The starting design was a 120-residue nanobody that sat against a largely helical surface of a cytoplasmic protein from Erwiniaceae, using all three complementarity-determining regions (CDRs) and part of its framework.

Target sequence: MNYAGIESLRSDVAELVNMMDELWVRMNALGSHNYRDDTPAAELMARQAVTRINALFLNAYREMLALNACFKD

Starting nanobody sequence: QVQLQESGGGLVQPGGSLRLSCAASGFLIEKSSMNWVRQAPEKGLEWVSAILRSGDRIYYKDSVKGRFTVSRDNAKNTLYLQMNSLKPEDAAQYYCAKINAVDIDDFQYRGQGTQVTVSS

Backbone model:
Amino acid sequence: MNYAGIESLRSDVAELVNMMDELWVRMNALGSHNYRDDTPAAELMARQAVTRINALFLNAYREMLALNACFKD
Amino acid sequence: QVQLQESGGGLVQPGGSLRLSCAASGFLIEKSSMNWVRQAPEKGLEWVSAILRSGDRIYYKDSVKGRFTVSRDNAKNTLYLQMNSLKPEDAAQYYCAKINAVDIDDFQYRGQGTQVTVSS
């Protein structure tokens, strides 16, 4: 399928994939912190929340990857 | 097609060093974030480190910071993990992964792995 303007959409989707990949890595690094016995409860809860948010984000990222694959031809 | 091949694993004493390699084909590693993950027996995949496509930002799991170094050679399309001061808890099957394959079912984007064994 080759429409005028589809090249702009293809480029935009590819860039979004790259941005989402980078965001996932940053959130994963934030959630992968070692905890100590004296770690404040609020910090522990916040880092655990980031881990859950990143798991949800991965689903959106996979959908964007599927969309990007539709342009391979 | 995307293919990744890990190598360089082996048996090492505590405090020793190994350098793992990940040869990539079907894509350019400079255009994607690349990750190292590992799996010990009867445990899930554990993320170890990542390098963003720019190469300017490299992230490490806290327990390996200062001991492990990620690098890449864009001309050889190869990712490296230099592991120093190895500990028994580092023993695992090591994988490189494109598009962060922390889900073990995403075999399209990681290789077969290379075994690191640390004996005391």
């Amino acid at each position: 399928m080759n429409y005028a303007g589809i090249e702009s959409l293809r480029s935009d989707v590819a860039e979004l994939v790259n941005m989402m990949d980078e965001l996932w890595v940053r959130m994963n690094a934030l959630g992968s912190h070692n905890y100590r016995d004296d770690t404040p409860a609020a910090e522990l809860m916040a880092r655990q929340a980031v881990t859950r948010i990143n798991a949800l984000f991965l689903n959106a990222y996979r959908e964007m990857l599927a969309l990007n694959a539709c342009f391979k031809d | 097609q995307v293919q990744l091949q890990e190598s360089g694993g082996g048996l090492v004493q505590p405090g020793g060093s190994l350098r793992l390699s990940c040869a990539a084909s079907g894509f350019l590693i400079e255009k994607s974030s690349m990750n190292w993950v590992r799996q010990a027996p009867e445990k899930g995949l554990e993320w170890v480190s990542a390098i963003l496509r720019s190469g300017d930002r490299i992230y490490y799991k806290d327990s390996v910071k200062g001991r492990f170094t990620v690098s890449r050679d864009n001309a050889k399309n190869t990712l490296y993990l230099q592991m120093n001061s190895l500990k028994p808890e580092d023993a695992a099957q090591y994988y490189c992964a494109k598009i962060n394959a922390v889900d073990i079912d995403d075999f399209q984007y990681r290789g077969q792995g290379t075994q690191v064994t640390v004996s005391s």

Residues were numbered sequentially along each chain, without an antibody numbering scheme. All structures and binding effects were computed rather than measured.

In CDR1, Ser33 hydrogen-bonded to target Asp21. In CDR2, Ala50, Leu52 and Tyr59 gathered around target Val25, Arg53 formed a salt bridge with target Glu15, and Arg57 lay beside the like-charged target Arg26. In CDR3, Ile99 rested on target Tyr61 and Asp103 paired with target Arg62. Framework Trp47 and Asp62 met the target between Asn28 and Asn34. This design was the first baseline, meaning the best design so far, from which each mutant was made.

The predicted effect of Leu52Asn with Asn100Ser on binding was neutral, and the baseline was kept. Position 52 traded packing against target Glu22 and Val25 for a hydrogen bond to Glu22, while Ser100 grazed target Arg62. New contacts from binder Ile99 and Phe107 to target Leu58 may have helped offset the lost packing.

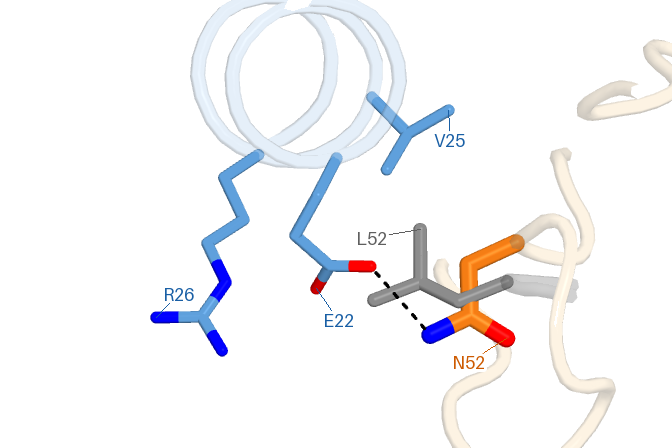
Leu52Asn beside target Glu22, Val25 and Arg26, with the old side chain gray, the new one orange and target residues blue. Dashes in these pictures mark polar contacts in a single prediction; the text follows the consensus of the predictions, so the two can differ.

The mutant combining Leu52Ala, Tyr59Phe and Asp103Phe was computed to be affinity-reducing. It could not be placed reliably on the target. The changes removed packing surface near target Val25, the tyrosine hydroxyl and the charge facing target Arg62, but their effects could not be separated.

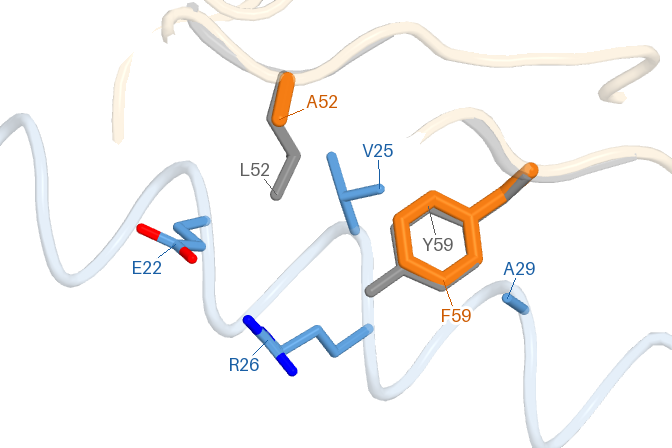
Tyr59Phe and Leu52Ala laid onto the baseline pose, with target Glu22, Val25, Arg26 and Ala29.

When Arg53Lys was introduced into the baseline, predicted binding declined, and the binding mode became uncertain. Arginine had reached target Glu15 while lying against Asn18. Lysine kept the charge, suggesting that the reach or shape of the guanidinium group mattered.

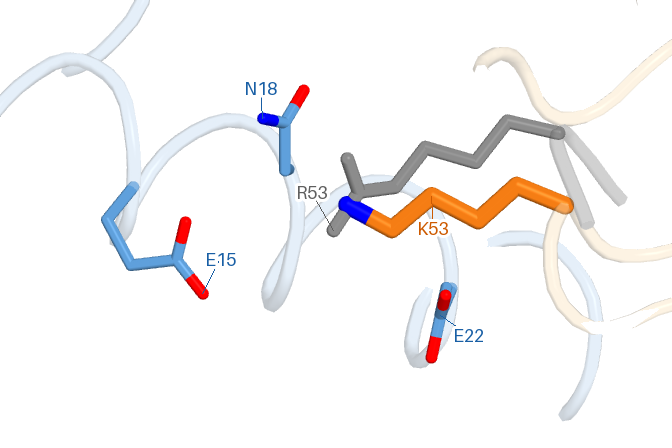
Arg53Lys with target Glu15, Asn18 and Glu22.

Arg53Val weakened modelled affinity for the target and gave no dependable complex. A short, uncharged valine could not have kept the salt bridge to target Glu15.

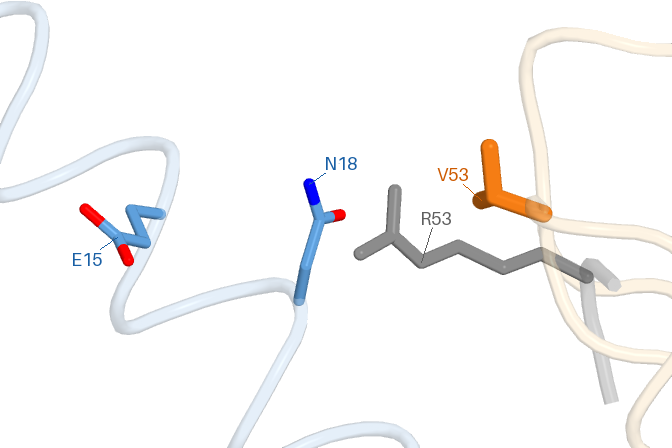
Arg53Val with target Glu15 and Asn18.

For the Ser33Gly mutant, expected affinity fell relative to the baseline. Serine had bonded to target Asp21 through both backbone and side chain, whereas the mutant had no well-defined placement. Removing the side chain entirely may have left CDR1 too flexible.

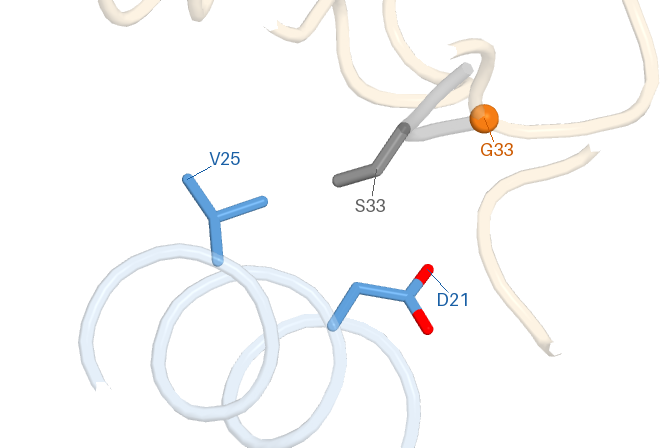
Ser33Gly with target Asp21 and Val25.

The computed effect of Ser33Lys with Ile99Tyr on binding was detrimental. Both changes enlarged interface residues, which had faced target Asp21 and Tyr61, respectively. Crowding was plausible, although no trustworthy structure was available to show it.

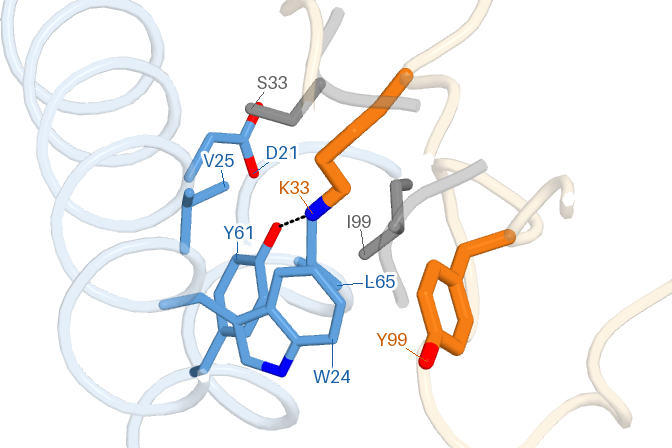
Ser33Lys and Ile99Tyr with target Asp21, Trp24, Val25, Tyr61 and Leu65.

Tyr59Ile was predicted to be affinity-reducing, and it left the nanobody's position in doubt. The tyrosine had spanned target Val25, Arg26 and Ala29, a stretch of helix that a shorter, branched side chain probably covered less well.

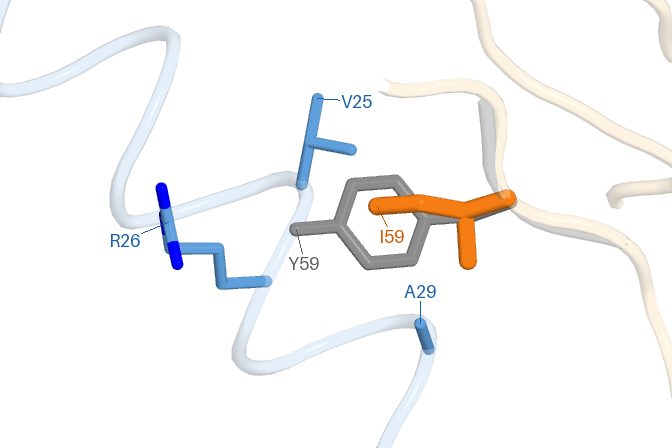
Tyr59Ile laid onto the baseline pose, with target Val25, Arg26 and Ala29.

When Arg53His and Asn100Lys were introduced together, modelled binding declined, and no clear arrangement emerged. Histidine, shorter and mostly neutral, was unlikely to preserve the bridge to target Glu15. Asn100 had made no consistent contact, but a cost from lysine could not be excluded.

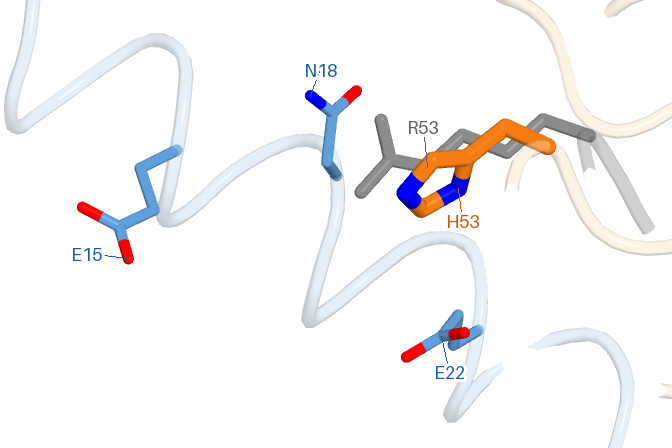
Arg53His with target Glu15, Asn18 and Glu22.

Tyr59Met weakened predicted affinity, and its contacts could not be assigned. Hydrophobicity alone apparently did not replace the flat, rigid ring over target Val25, Arg26 and Ala29. The starting design remained the baseline.

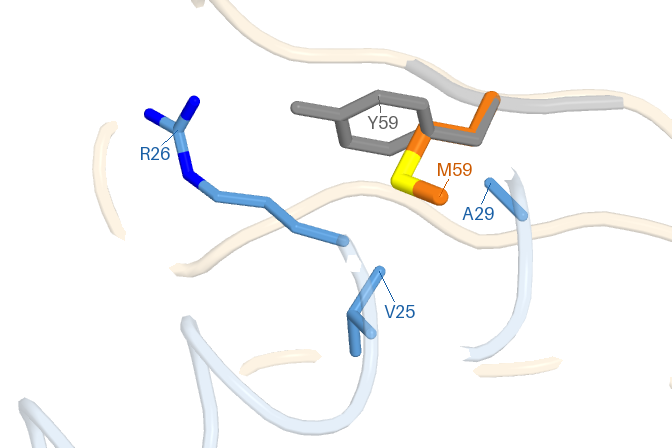
Tyr59Met laid onto the baseline pose, with target Val25, Arg26 and Ala29.

For the mutant carrying Ser33Ala, Asn100Ala and Phe107Met, predicted affinity rose, and all three changes entered the baseline. Ala33 gave up the hydrogen bonds to target Asp21 and only brushed Glu22. Ala100 settled against target Trp24, where asparagine had had no stable partner, and position 107 still made no consistent contact. Binder Arg53 gained a backbone hydrogen bond to target Glu22, while binder Trp47 lost contact with target Ala29 and Ser32. A methyl group against the tryptophan ring was a plausible benefit, but no change was tested alone.

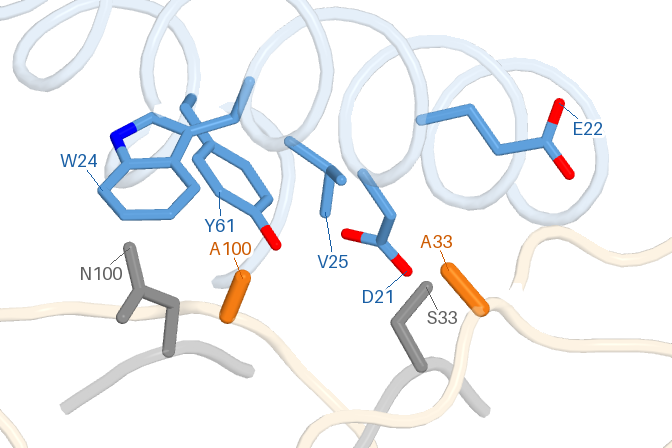
Ser33Ala and Asn100Ala with target Asp21, Glu22, Trp24, Val25 and Tyr61.

The effect of Ser32Gly with Arg53Asn on predicted binding was strongly detrimental. In the new baseline, Arg53 bridged both target Glu15 and Glu22 and lay against Asn18. Asn53 kept only the backbone hydrogen bond to Glu22, which Gly32 also touched lightly. Binder Asp103 lost its salt bridge to target Arg62, though CDR3 gained packing on target Leu58. Leaving the glutamates without their positive partner was a likely cost.

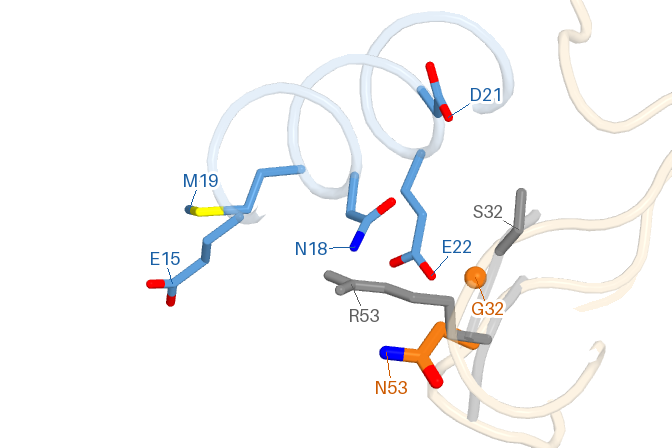
Arg53Asn and Ser32Gly with target Glu15, Asn18, Met19, Asp21 and Glu22.

The combination of Ala33Val, Leu52Asp and Ile99Glu was computed to be sharply affinity-reducing, with no credible complex. Leu52 had covered target Glu22, Val25 and Arg26, and Ile99 had met target Asp21, Tyr61 and Leu65. The new carboxylates may have spoiled this packing and repelled the target's acids, while valine's contribution was unknown.

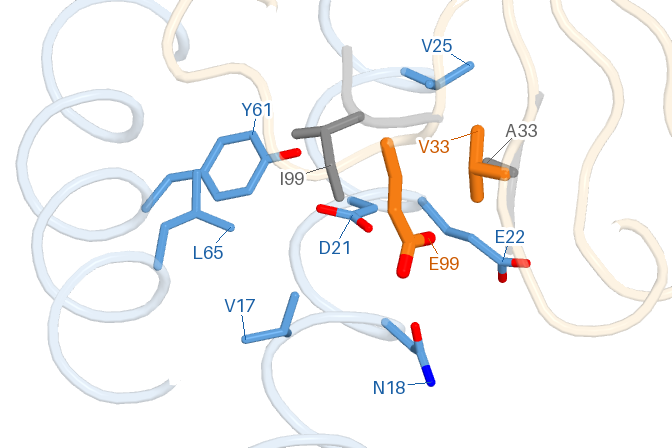
Ile99Glu and Ala33Val laid onto the baseline pose, with target residues including Asp21, Glu22, Tyr61 and Leu65.

When Tyr59Asn was introduced, expected binding declined steeply, and the nanobody's placement was unresolved. The small polar amide presumably could not reproduce the ring's broad contact with target Val25, Arg26 and Ala29.

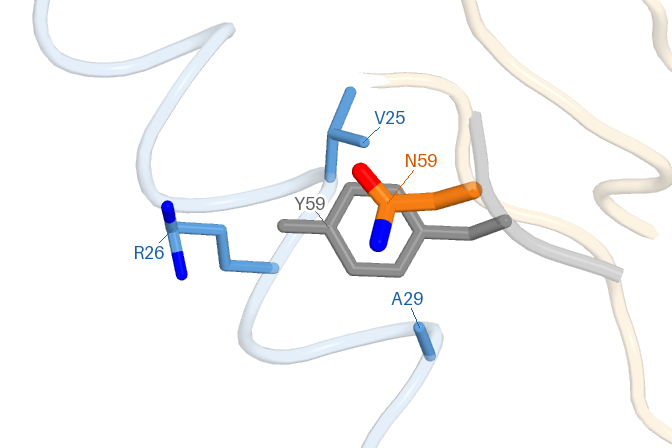
Tyr59Asn with target Val25, Arg26 and Ala29.

Together, Arg53Lys, Ala100Gly and Gln108Leu greatly weakened modelled affinity and yielded no reliable structure. Lysine at 53 had already been unfavorable alone, and glycine removed the methyl group that met target Trp24, so both may have contributed. Gln108 had made no lasting contact.

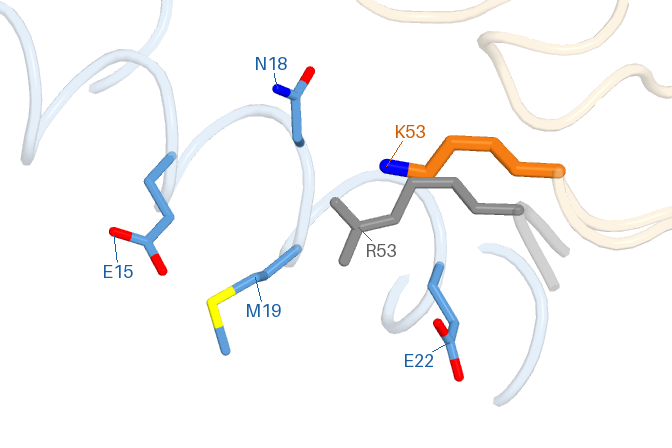
Arg53Lys with target Glu15, Asn18, Met19 and Glu22.

For the mutant with Val102Ile and Asp103Tyr, predicted affinity stayed about level, and neither change was kept. Position 102 gained a contact with target Leu58, while position 103 exchanged its salt bridge to target Arg62 for packing against Arg62 and Leu65. Nonpolar contact appeared able to compensate for this charge pair.

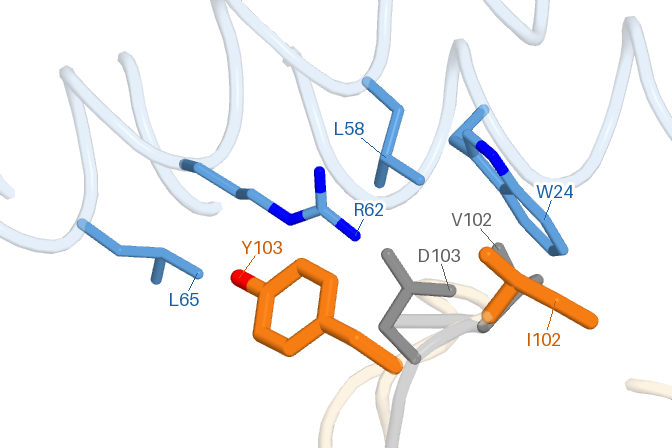
Asp103Tyr and Val102Ile with target Trp24, Leu58, Arg62 and Leu65.

The computed effect of Ser32Arg on binding was favorable, and it joined the baseline. Serine had had no regular partner, and arginine only skimmed target Asn18. Binder Asp103 replaced its salt bridge to target Arg62 with a backbone hydrogen bond and met target Leu58. Binder Ile104 reached target Tyr61, while binder Arg57 and Ile99 lost some packing. Added positive charge may have suited the nearby acidic helix, but the contacts did not clearly explain the gain.

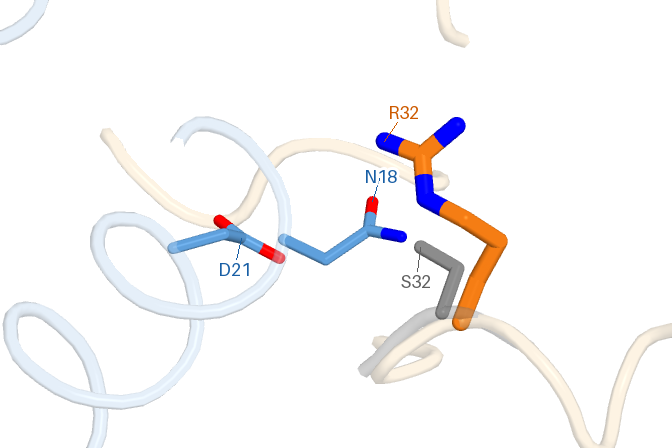
Ser32Arg with target Asn18 and Asp21.

Leu52Phe with Ala101Pro was predicted to be affinity-enhancing, and both changes were carried forward. Phe52 presented a larger face to the same target residues, Glu22, Val25 and Arg26. Ala101 had touched only target Trp24, whereas Pro101 also reached Leu58 and Tyr61. Binder Ala33 and Asn35 gained hydrogen bonds to target Asn18 and Asp21, respectively, although binder Arg53 lost its bridge to target Glu22. Fuller packing or a stiffer CDR3 could have accounted for the result, but the two changes were not separated.

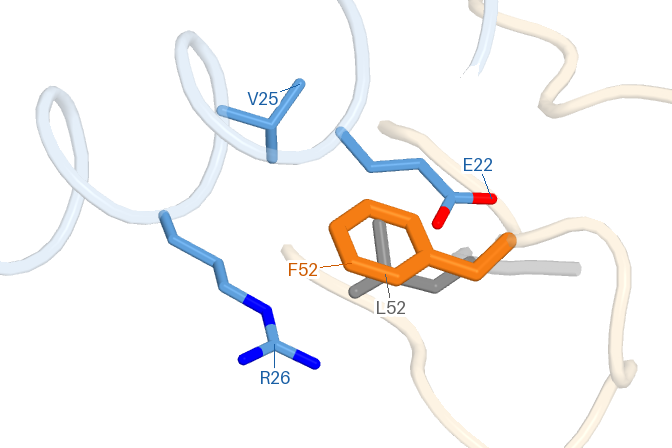
Leu52Phe with target Glu22, Val25 and Arg26.

When Ile99Pro was introduced into this baseline, predicted binding declined sharply. Isoleucine had rested on target Tyr61 and Leu65, whereas proline lay against Asp21 and Trp24 and had a backbone hydrogen bond to Tyr61. Binder Arg32 gained a salt bridge to target Asp21, but the hydrogen bonds from binder Ala33 and Asn35 disappeared. The new contacts apparently did not make up for those displaced, and the change was not kept.

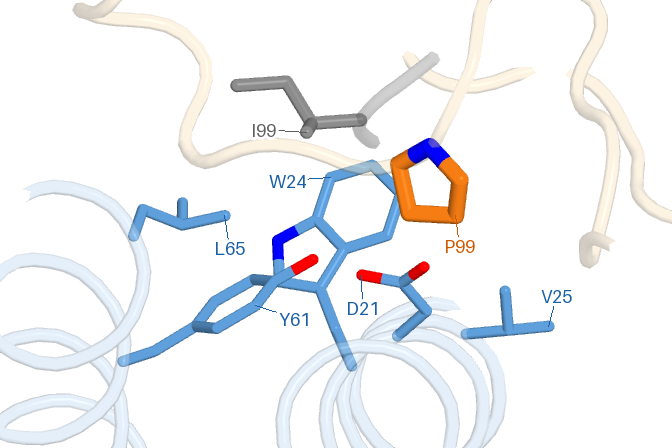
Ile99Pro with target Asp21, Trp24, Val25, Tyr61 and Leu65.

The best design overall carried Ser32Arg, Ser33Ala, Leu52Phe, Asn100Ala, Ala101Pro and Phe107Met. Its predicted binding was far better than that of the starting design, although confidence in its modelled interface was only moderate.

Final nanobody sequence: QVQLQESGGGLVQPGGSLRLSCAASGFLIEKRAMNWVRQAPEKGLEWVSAIFRSGDRIYYKDSVKGRFTVSRDNAKNTLYLQMNSLKPEDAAQYYCAKIAPVDIDDMQYRGQGTQVTVSS

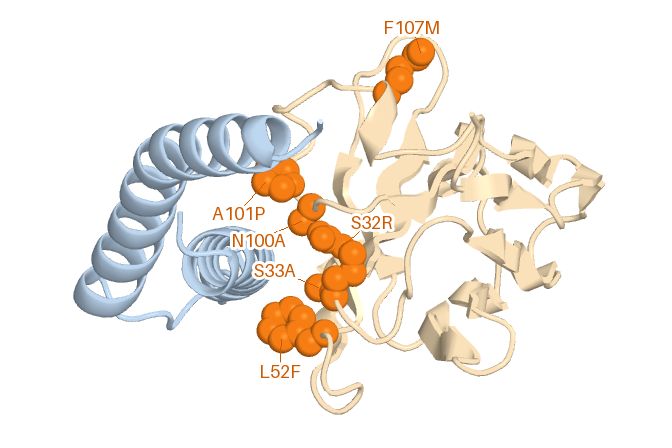
The whole final complex, with the target pale blue, the binder pale orange and side chains that differ from the start as orange spheres.

Overall, the predictions favored a binder with arginine at 53 to reach target Glu15, and aromatic residues at 52 and 59 over the helix around target Val25. In CDR3, they favored compact nonpolar residues, Ile99, Ala100 and Pro101, against target Trp24, Leu58, Tyr61 and Leu65, supported by binder Ile104 and Tyr109. In CDR1, the preferred design had arginine at 32, a small alanine at 33, and Asn35 bonded to target Asp21. A salt bridge to target Arg62 appeared dispensable. The predictions argued against replacing binder Arg53, even with lysine, removing the ring at 59, and placing glycine at 33 or proline at 99. Larger residues at 33 and acidic residues at 52 or 99 also looked unfavorable, although they were examined only alongside other changes.